# Editing a minibinder against an ArsR family regulator

The target is an ArsR family transcriptional regulator from the TACK group, possibly just one domain of it.

Target sequence: MSSKKSTLKLFKEKIKPKVSEELLKMTREQASMRSKITKALASGPKTIPEIAREIGVDISIVTWYVLTFVRYDVFEPVEQTEDGYWKYRVVGRR

Starting binder: DSMYEVYDRLMSSGELSKKAKKRLKELYDFLVEAEEAEEFDEDEFMRLVKKALDYMFPSDIHEFLFPDQ

Computed backbone of the complex, before any changes:
Amino acid sequence: MSSKKSTLKLFKEKIKPKVSEELLKMTREQASMRSKITKALASGPKTIPEIAREIGVDISIVTWYVLTFVRYDVFEPVEQTEDGYWKYRVVGRR
Amino acid sequence: DSMYEVYDRLMSSGELSKKAKKRLKELYDFLVEAEEAEEFDEDEFMRLVKKALDYMFPSDIHEFLFPDQ
Repeated sequence: MSSKKSTLKLFKEKIKPKVSEELLKMTREQASMRSKITKALASGPKTIPEIAREIGVDISIVTWYVLTFVRYDVFEPVEQTEDGYWKYRVVGRR
Repeated sequence: DSMYEVYDRLMSSGELSKKAKKRLKELYDFLVEAEEAEEFDEDEFMRLVKKALDYMFPSDIHEFLFPDQ
């Protein structure tokens, strides 16, 4: 006679290791990307194309990270160029 | 910390946007309901995790799901 398993026990036994490792990998990539973009912004506000060029990362990837970091208040838009691109800077001056 | 304590902390913090909080709540409610029903839909779980990743960093989701790591 088999015993029933709780949903949390099944999650821990079968799913948790795979999900945990994938999220940890993404967390390391997130931290690396935040560091690269922050360094690129150290000299002043820049547009996404400028950031992508400077750090050597595909512009679609940089766009996702910059906009996600803006939603988390890590970066903020500060001015729009005549081309229509926003320049971003690091939040947290005090 | 338990998953429930991390949920409360994340929902009360100023770091998550309104949309991020909505997605985290959907994931939290799924897990509570799955525990009560003693049934776990793996595909729905992964769908909700992926939806949360549109608005949340993976580090926050990891802390929520695995608070003792």

Every structure and binding outcome here was computed, and none was measured.

## Trial 1: H62L, F66D

With H62L and F66D, predicted affinity rose. Binder His62, in helix 4, had lain against target Ser20, Leu23 and Leu24 and hydrogen bonded to Ser20. Leucine lost that bond but kept all three neighbors, plausibly suiting the two leucines better. In the following loop, Phe66 had rested on target Lys16, Val19 and Ser20, whereas aspartate only grazed Lys16 and Ser20. Binder Leu65 gained a backbone hydrogen bond to Lys16. Neither edit could be credited alone, and both went into the new parent.

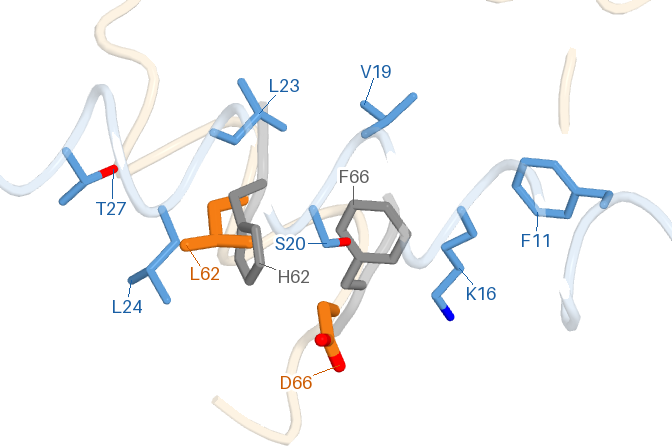
H62L and F66D near target Lys16, Ser20, Leu23 and Leu24, with old side chains gray, new ones orange and target residues blue. Only one of the repeated predictions is pictured each time, with dashes for its possible hydrogen bonds; the discussion ignores those that don't recur across predictions.

## Trial 2: E39Y, F57Y, I61E

E39Y, F57Y and I61E came out far behind in the prediction, with no reliable bound structure. In the parent, loop residue Glu39 formed a salt bridge with target Lys5, Phe57 contacted target Gln30, Thr68, Phe69 and Tyr72, and Ile61 lay on target Leu23. Putting a charge against that leucine was a plausible cost, though not an isolated one. The parent was kept.

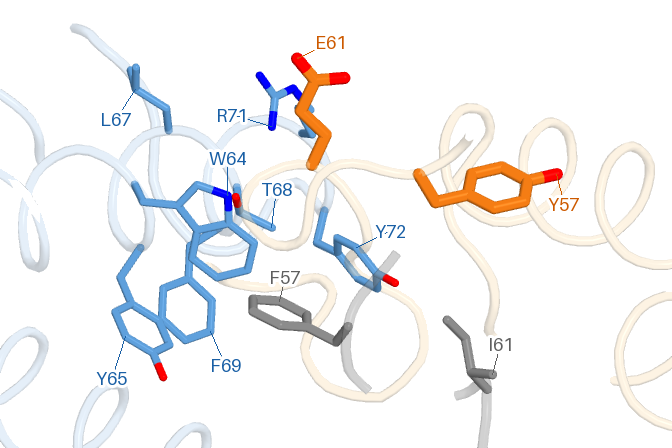
F57Y and I61E overlaid on the parent's pose, with target Thr68, Phe69 and Tyr72.

## Trial 3: E38Y, L53H, F57V

Predicted binding was much weaker after E38Y, L53H and F57V, and the binder could not be placed with confidence. Its Glu38 had only skimmed target residues 6 to 8, but Leu53 in helix 3 had sat against target Leu23 and Met26. Polar histidine probably suited that greasy surface poorly, while valine shortened the reach of position 57. The edits were dropped.

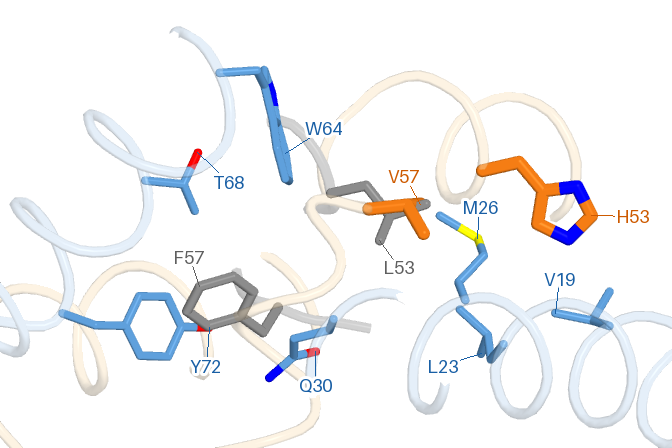
F57V and L53H overlaid on the parent's pose, with target Leu23, Met26 and Tyr72.

## Trial 4: E39R, L62I

The pair E39R and L62I was computed to be strongly unfavorable and was discarded. No dependable complex emerged. Arginine put a positive charge where the binder had paired with target Lys5. Isoleucine remained hydrophobic, but it branches closer to the backbone and may have fitted target Leu23 and Leu24 less well.

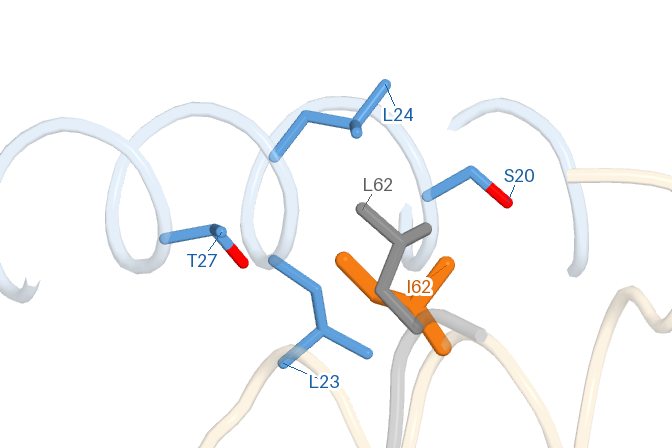
L62I with target Ser20, Leu23 and Leu24.

## Trial 5: D41E, D43V

Predicted affinity fell sharply with D41E and D43V, leaving the binding mode uncertain and the parent unchanged. Both binder aspartates, around the start of helix 3, had hydrogen bonded to target Ser3, Asp43 through the serine's backbone. Glutamate lengthened one side chain, and valine removed the other's bonding ability. Aspartates often stabilize the start of a helix, so the binder's own fold may also have suffered.

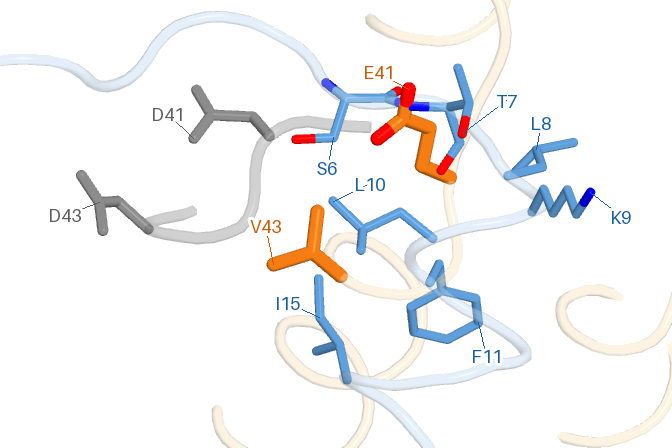
D43V and D41E overlaid on the parent's pose, with target Ser6, Thr7 and Phe11.

## Trial 6: F45K, F57D

The variant carrying F45K and F57D was expected to be a far weaker binder. It had no trustworthy pose and was set aside. Binder Phe45, in helix 3, had covered target Phe11, Ile15 and Val19, while Phe57 had met target Phe69 and Tyr72. Charged replacements would have to give up water to occupy such nonpolar sites, a likely penalty.

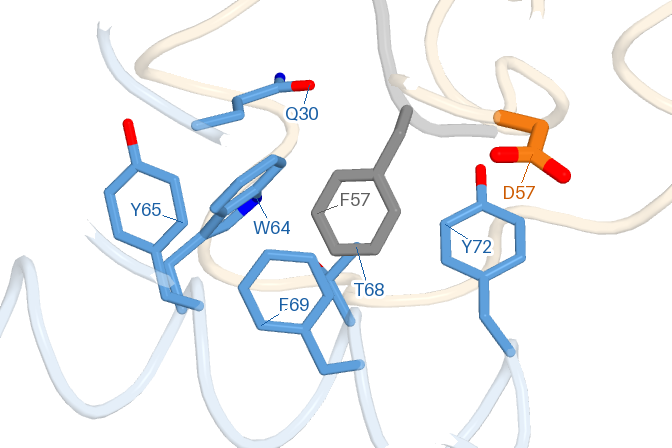
F57D with target Gln30, Phe69 and Tyr72.

## Trial 7: E39Q, D43E

E39Q and D43E left predicted binding essentially unchanged, so the parent stayed. Binder Gln39 lost the salt bridge and only brushed target Lys5 and Ser6. Glu43 gave up the hydrogen bond to target Ser3 and made slight contact with Lys4. Both polar links thus appeared dispensable, which cautioned against blaming earlier setbacks simply on their loss.

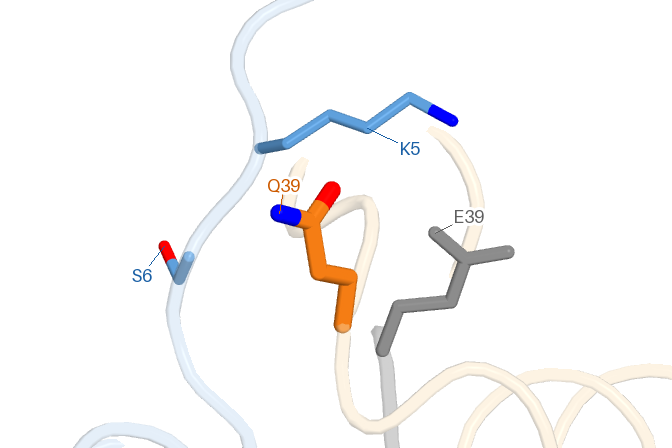
E39Q with target Lys5 and Ser6.

## Trial 8: E15G, L62H, D66F

Combining E15G, L62H and D66F lowered predicted affinity greatly, and no convincing complex formed. Two edits undid trial 1, returning histidine to the target's Leu23 and Leu24. The third removed a binder loop side chain that had only lightly touched target Arg71 and Tyr72. Glycine may have loosened that loop, but its share could not be separated. Nothing was carried forward.

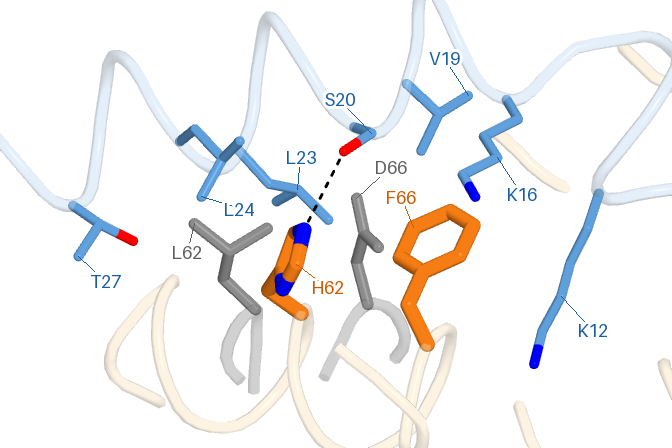
L62H and D66F with target Lys16, Ser20, Leu23 and Leu24.

## Trial 9: E38K, F40W

For E38K with F40W, predicted binding was far weaker, with no settled pose, and the parent remained. Binder loop residue Phe40 had nestled against target Ser6, Phe11 and Ile15, sharing a backbone hydrogen bond with Ser6. Tryptophan may have been too bulky there. Lys38 also brought positive charge toward the target's lysine-rich N-terminus.

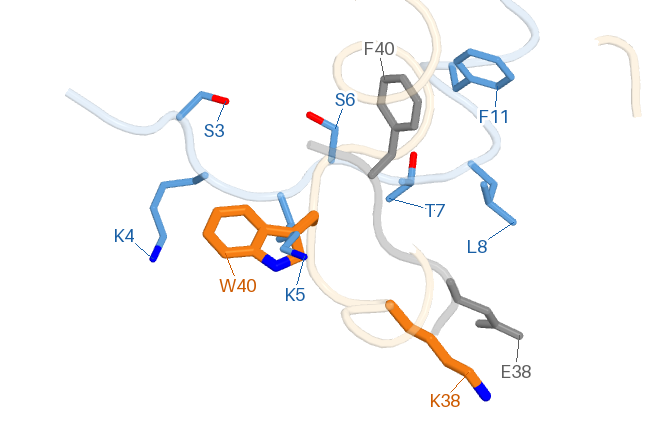
F40W and E38K overlaid on the parent's pose, with target Lys5, Ser6 and Phe11.

## Trial 10: F57G, L65G

F57G and L65G were computed to be highly unfavorable and were not kept. The binder's placement became unreliable. Its Phe57 and Leu65 had made backbone hydrogen bonds to target Tyr72 and Lys16, respectively. Glycine can still form such bonds, but it offers no side chain to bury, and its flexibility could have unsettled helix 4 and the preceding loop.

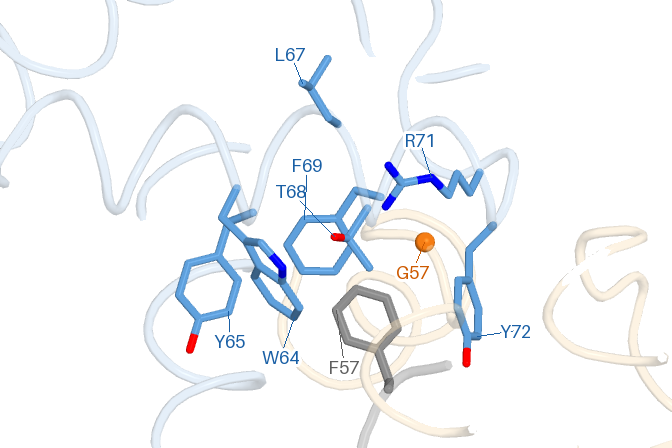
F57G overlaid on the parent's pose, with target Thr68, Phe69 and Tyr72.

## Trial 11: A34I, E39W

A34I together with E39W finished well behind the parent in the prediction, without a credible pose, and both were dropped. Binder Ala34, in helix 2, had only just reached target Leu8, and Glu39 had faced Lys5. Both replacements added hydrophobic bulk, so crowding was possible, but the old contacts did not explain so large a loss.

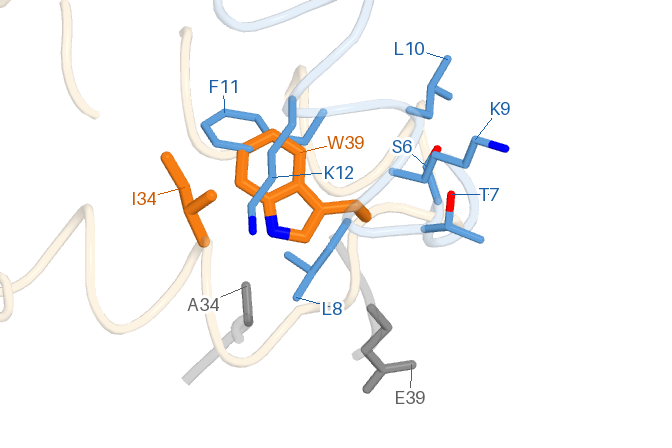
E39W and A34I overlaid on the parent's pose, with target Ser6, Thr7 and Leu8.

## Trial 12: D54S, F57P

With D54S and F57P, predicted binding was stronger. Binder position 54, in helix 3, went from grazing target Arg71 to making a backbone hydrogen bond with it. Pro57 lay against target Tyr72 alone, giving up phenylalanine's backbone bond to it and its contacts with Gln30, Thr68 and Phe69. Meanwhile, binder Leu53 gained a backbone hydrogen bond to Tyr72, and Pro58 reached target Leu23.

Proline may have stiffened the turn into helix 4 in a useful shape, something the tyrosine, valine, aspartate and glycine tried there could not do. That remained an inference, since none was tested alone. This variant became the parent.

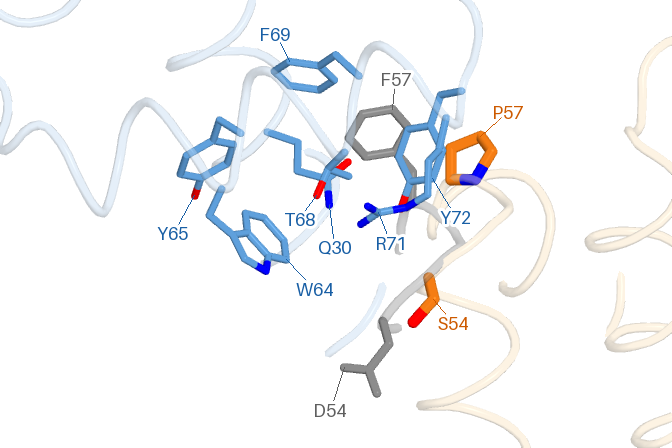
F57P and D54S with target Phe69, Arg71 and Tyr72.

## Trial 13: E39H, F40L

Predicted affinity fell steeply on introducing E39H and F40L. No pose was well supported, and the parent was retained. Binder Glu39 had already been replaced by glutamine at no apparent cost, so suspicion leaned toward position 40. Leucine may not have covered target Phe11 and Ile15 as the flat phenylalanine ring did.

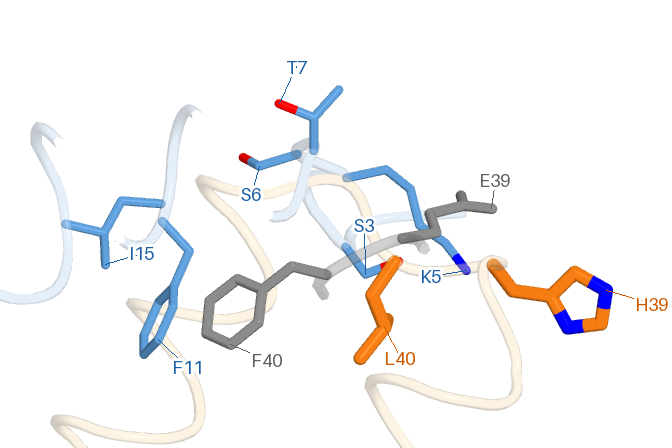
F40L and E39H overlaid on the parent's pose, with target Lys5, Phe11 and Ile15.

## Trial 14: L53M, Y55D, L62K

L53M, Y55D and L62K gave what was expected to be a much weaker binder, with no clear docking position. Methionine was a mild change for binder Leu53, beside target Leu23 and Met26. Aspartate, however, removed the Tyr55 ring that had leaned on target Arg71, and Lys62 brought charge to target Leu23 and Leu24. Those two seemed the likelier costs. All three were discarded.

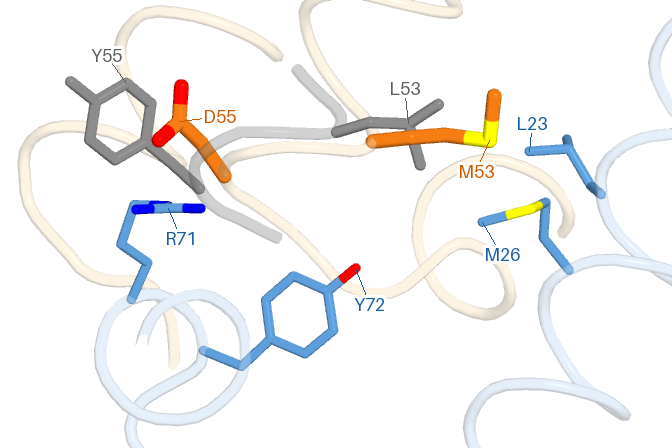
L53M and Y55D with target Leu23, Met26 and Arg71.

## Trial 15: E38V, E39Y, L62Q

The set E38V, E39Y and L62Q came out far behind in the prediction and was abandoned, its complex unresolved. The binder loop lost two negative charges near target Lys5, Thr7 and Leu8. Gln62 placed a polar amide against target Leu23 and Leu24, again consistent with a preference for leucine there.

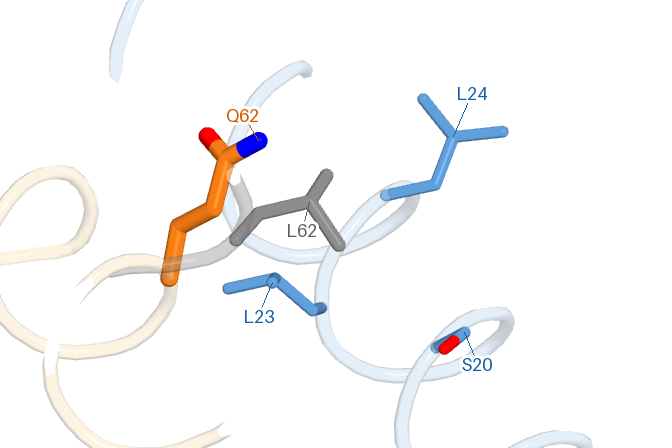
L62Q with target Ser20, Leu23 and Leu24.

## Trial 16: F40I, F45Y, L65A

After F40I, F45Y and L65A, predicted binding weakened drastically, and no firm pose remained. Both binder phenylalanines had pressed on target Phe11 and Ile15. Isoleucine removed one ring, and tyrosine added a hydroxyl to the other, perhaps with no bonding partner. Alanine also trimmed Leu65, which had lightly touched target Lys16, Val19 and Leu23. The parent stood.

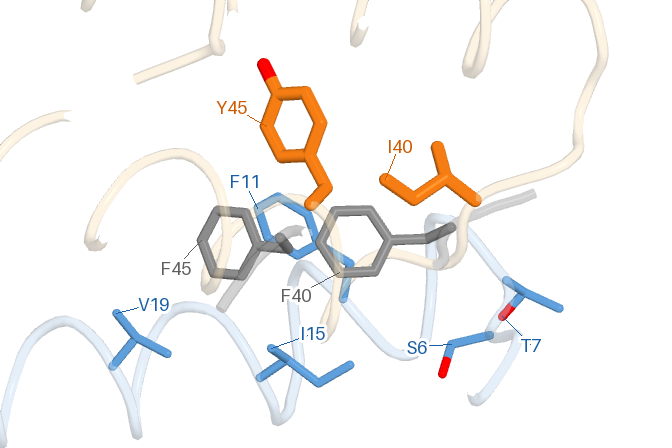
F40I and F45Y overlaid on the parent's pose, with target Phe11, Ile15 and Val19.

## Trial 17: D41S, M46A

D41S plus M46A was computed to be very unfavorable, yielding no reliable arrangement, and neither edit was adopted. Binder Asp41 had hydrogen bonded to target Ser3, and Met46 in helix 3 had rested on target Val19. Alanine probably left that valine less covered, though the loss of Asp41 could equally have mattered.

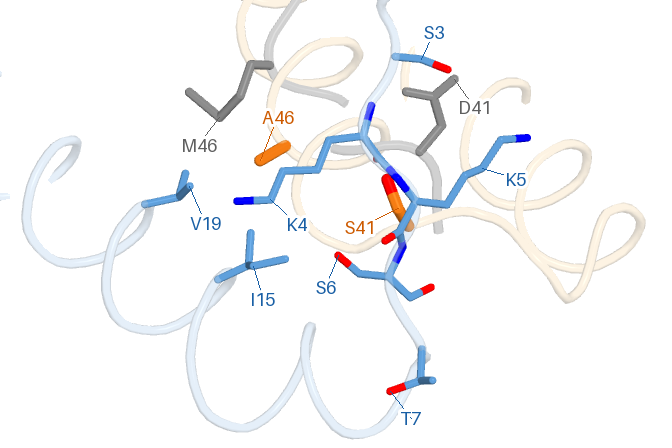
M46A and D41S overlaid on the parent's pose, with target Ser3 and Val19.

## Trial 18: E36D, S54D, S59E

Predicted affinity rose with E36D, S54D and S59E, and the variant became the parent. Binder position 36, in helix 2, previously without steady contact, now grazed target Lys4. The restored Asp54 kept the backbone hydrogen bond to target Arg71, so that bond did not require serine. Glu59, in helix 4, retained its backbone bond to target Thr27 and also settled against it.

The binder loop after helix 2 changed partners. Ala37 and Glu38 gained backbone hydrogen bonds to target Thr7, and Phe40 met Thr7 while losing its bond to Ser6. The Glu39 salt bridge to target Lys5 disappeared. These shifts, or added negative charge facing a basic target, may have helped, but no edit was isolated.

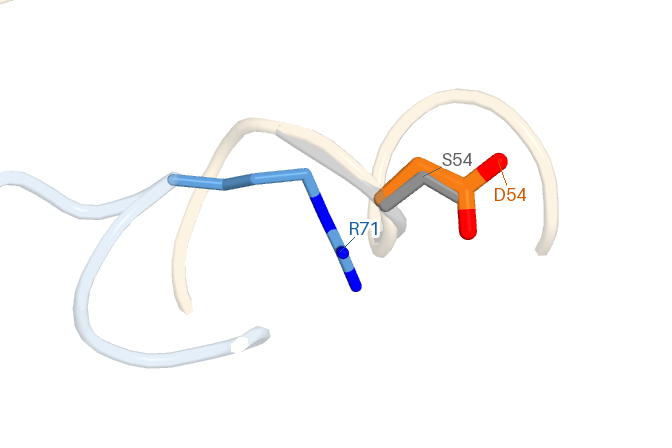
S54D with target Arg71.

## Trial 19: F45M, V49M, M56L

With F45M, V49M and M56L, predicted binding was weaker, and the parent was kept. Binder Met45 still touched target Phe11, Ile15 and Val19, and Leu56 preserved the backbone hydrogen bond to target Tyr72. Met49 lay against target Val19 and Leu23, where valine had hardly reached Leu23, but binder Met46 lost its contact with Val19. Flexible methionine may have filled the Phe45 site less snugly, or Met49 may have displaced Met46.

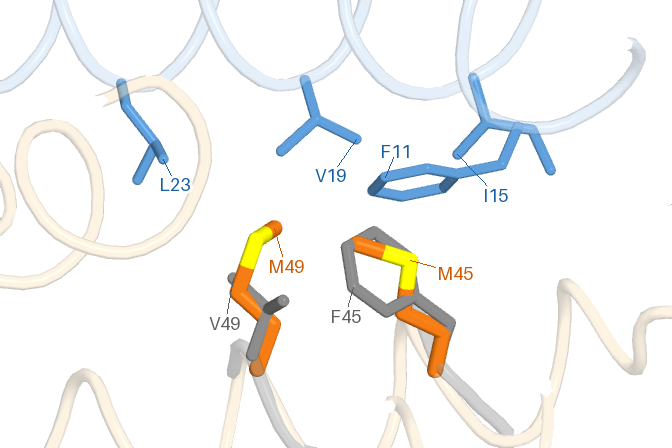
F45M and V49M with target Phe11, Ile15, Val19 and Leu23.

## The final design

The best design came from trial 18. It carried E36D, F57P, S59E, H62L and F66D, had a confidently modelled interface, and was expected to be a far stronger binder than the starting design.

Final binder: DSMYEVYDRLMSSGELSKKAKKRLKELYDFLVEAEDAEEFDEDEFMRLVKKALDYMPPEDILEFLDPDQ

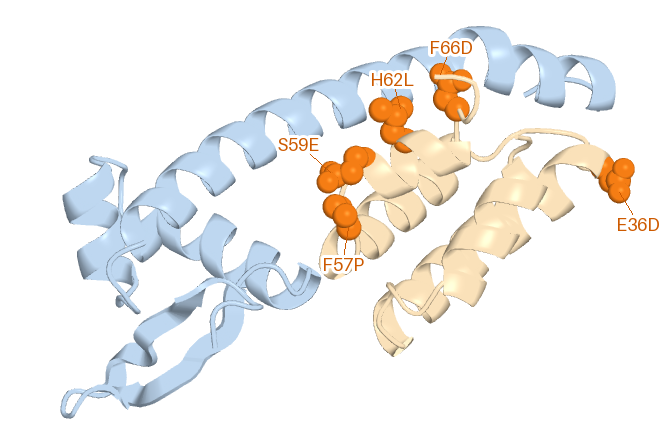
The final complex, with the target pale blue, the binder pale orange and side chains that differ from the start as orange spheres.

## What this target wants from a binder

The predictions favor hydrophobic coverage of the target's surface from Phe11 to Met26. Binder Phe40 and Phe45 covered Phe11 and Ile15, Phe45 and Met46 covered Val19, and Leu53, Pro58, Ile61 and Leu62 surrounded Leu23, with Leu53 and Pro58 also reaching Met26. Phenylalanine at binder positions 40 and 45 and leucine at 53 and 62 were the preferred choices, although edits always came in groups.

At the edges, the predictions favor backbone hydrogen bonds to target Thr7, Thr27, Arg71 and Tyr72, with binder Tyr55 against Arg71 and Pro57 against Tyr72. Acidic residues suited the rim, where binder Glu42 paired with target Lys18, but the salt bridge to Lys5 appeared optional.

The predictions argue against charged or polar side chains on the hydrophobic patch, glycine around helix 4, and extra bulk in the loop after helix 2. Even conservative swaps at the central positions appeared only in variants with weaker predicted binding, suggesting that shape mattered as well as hydrophobicity.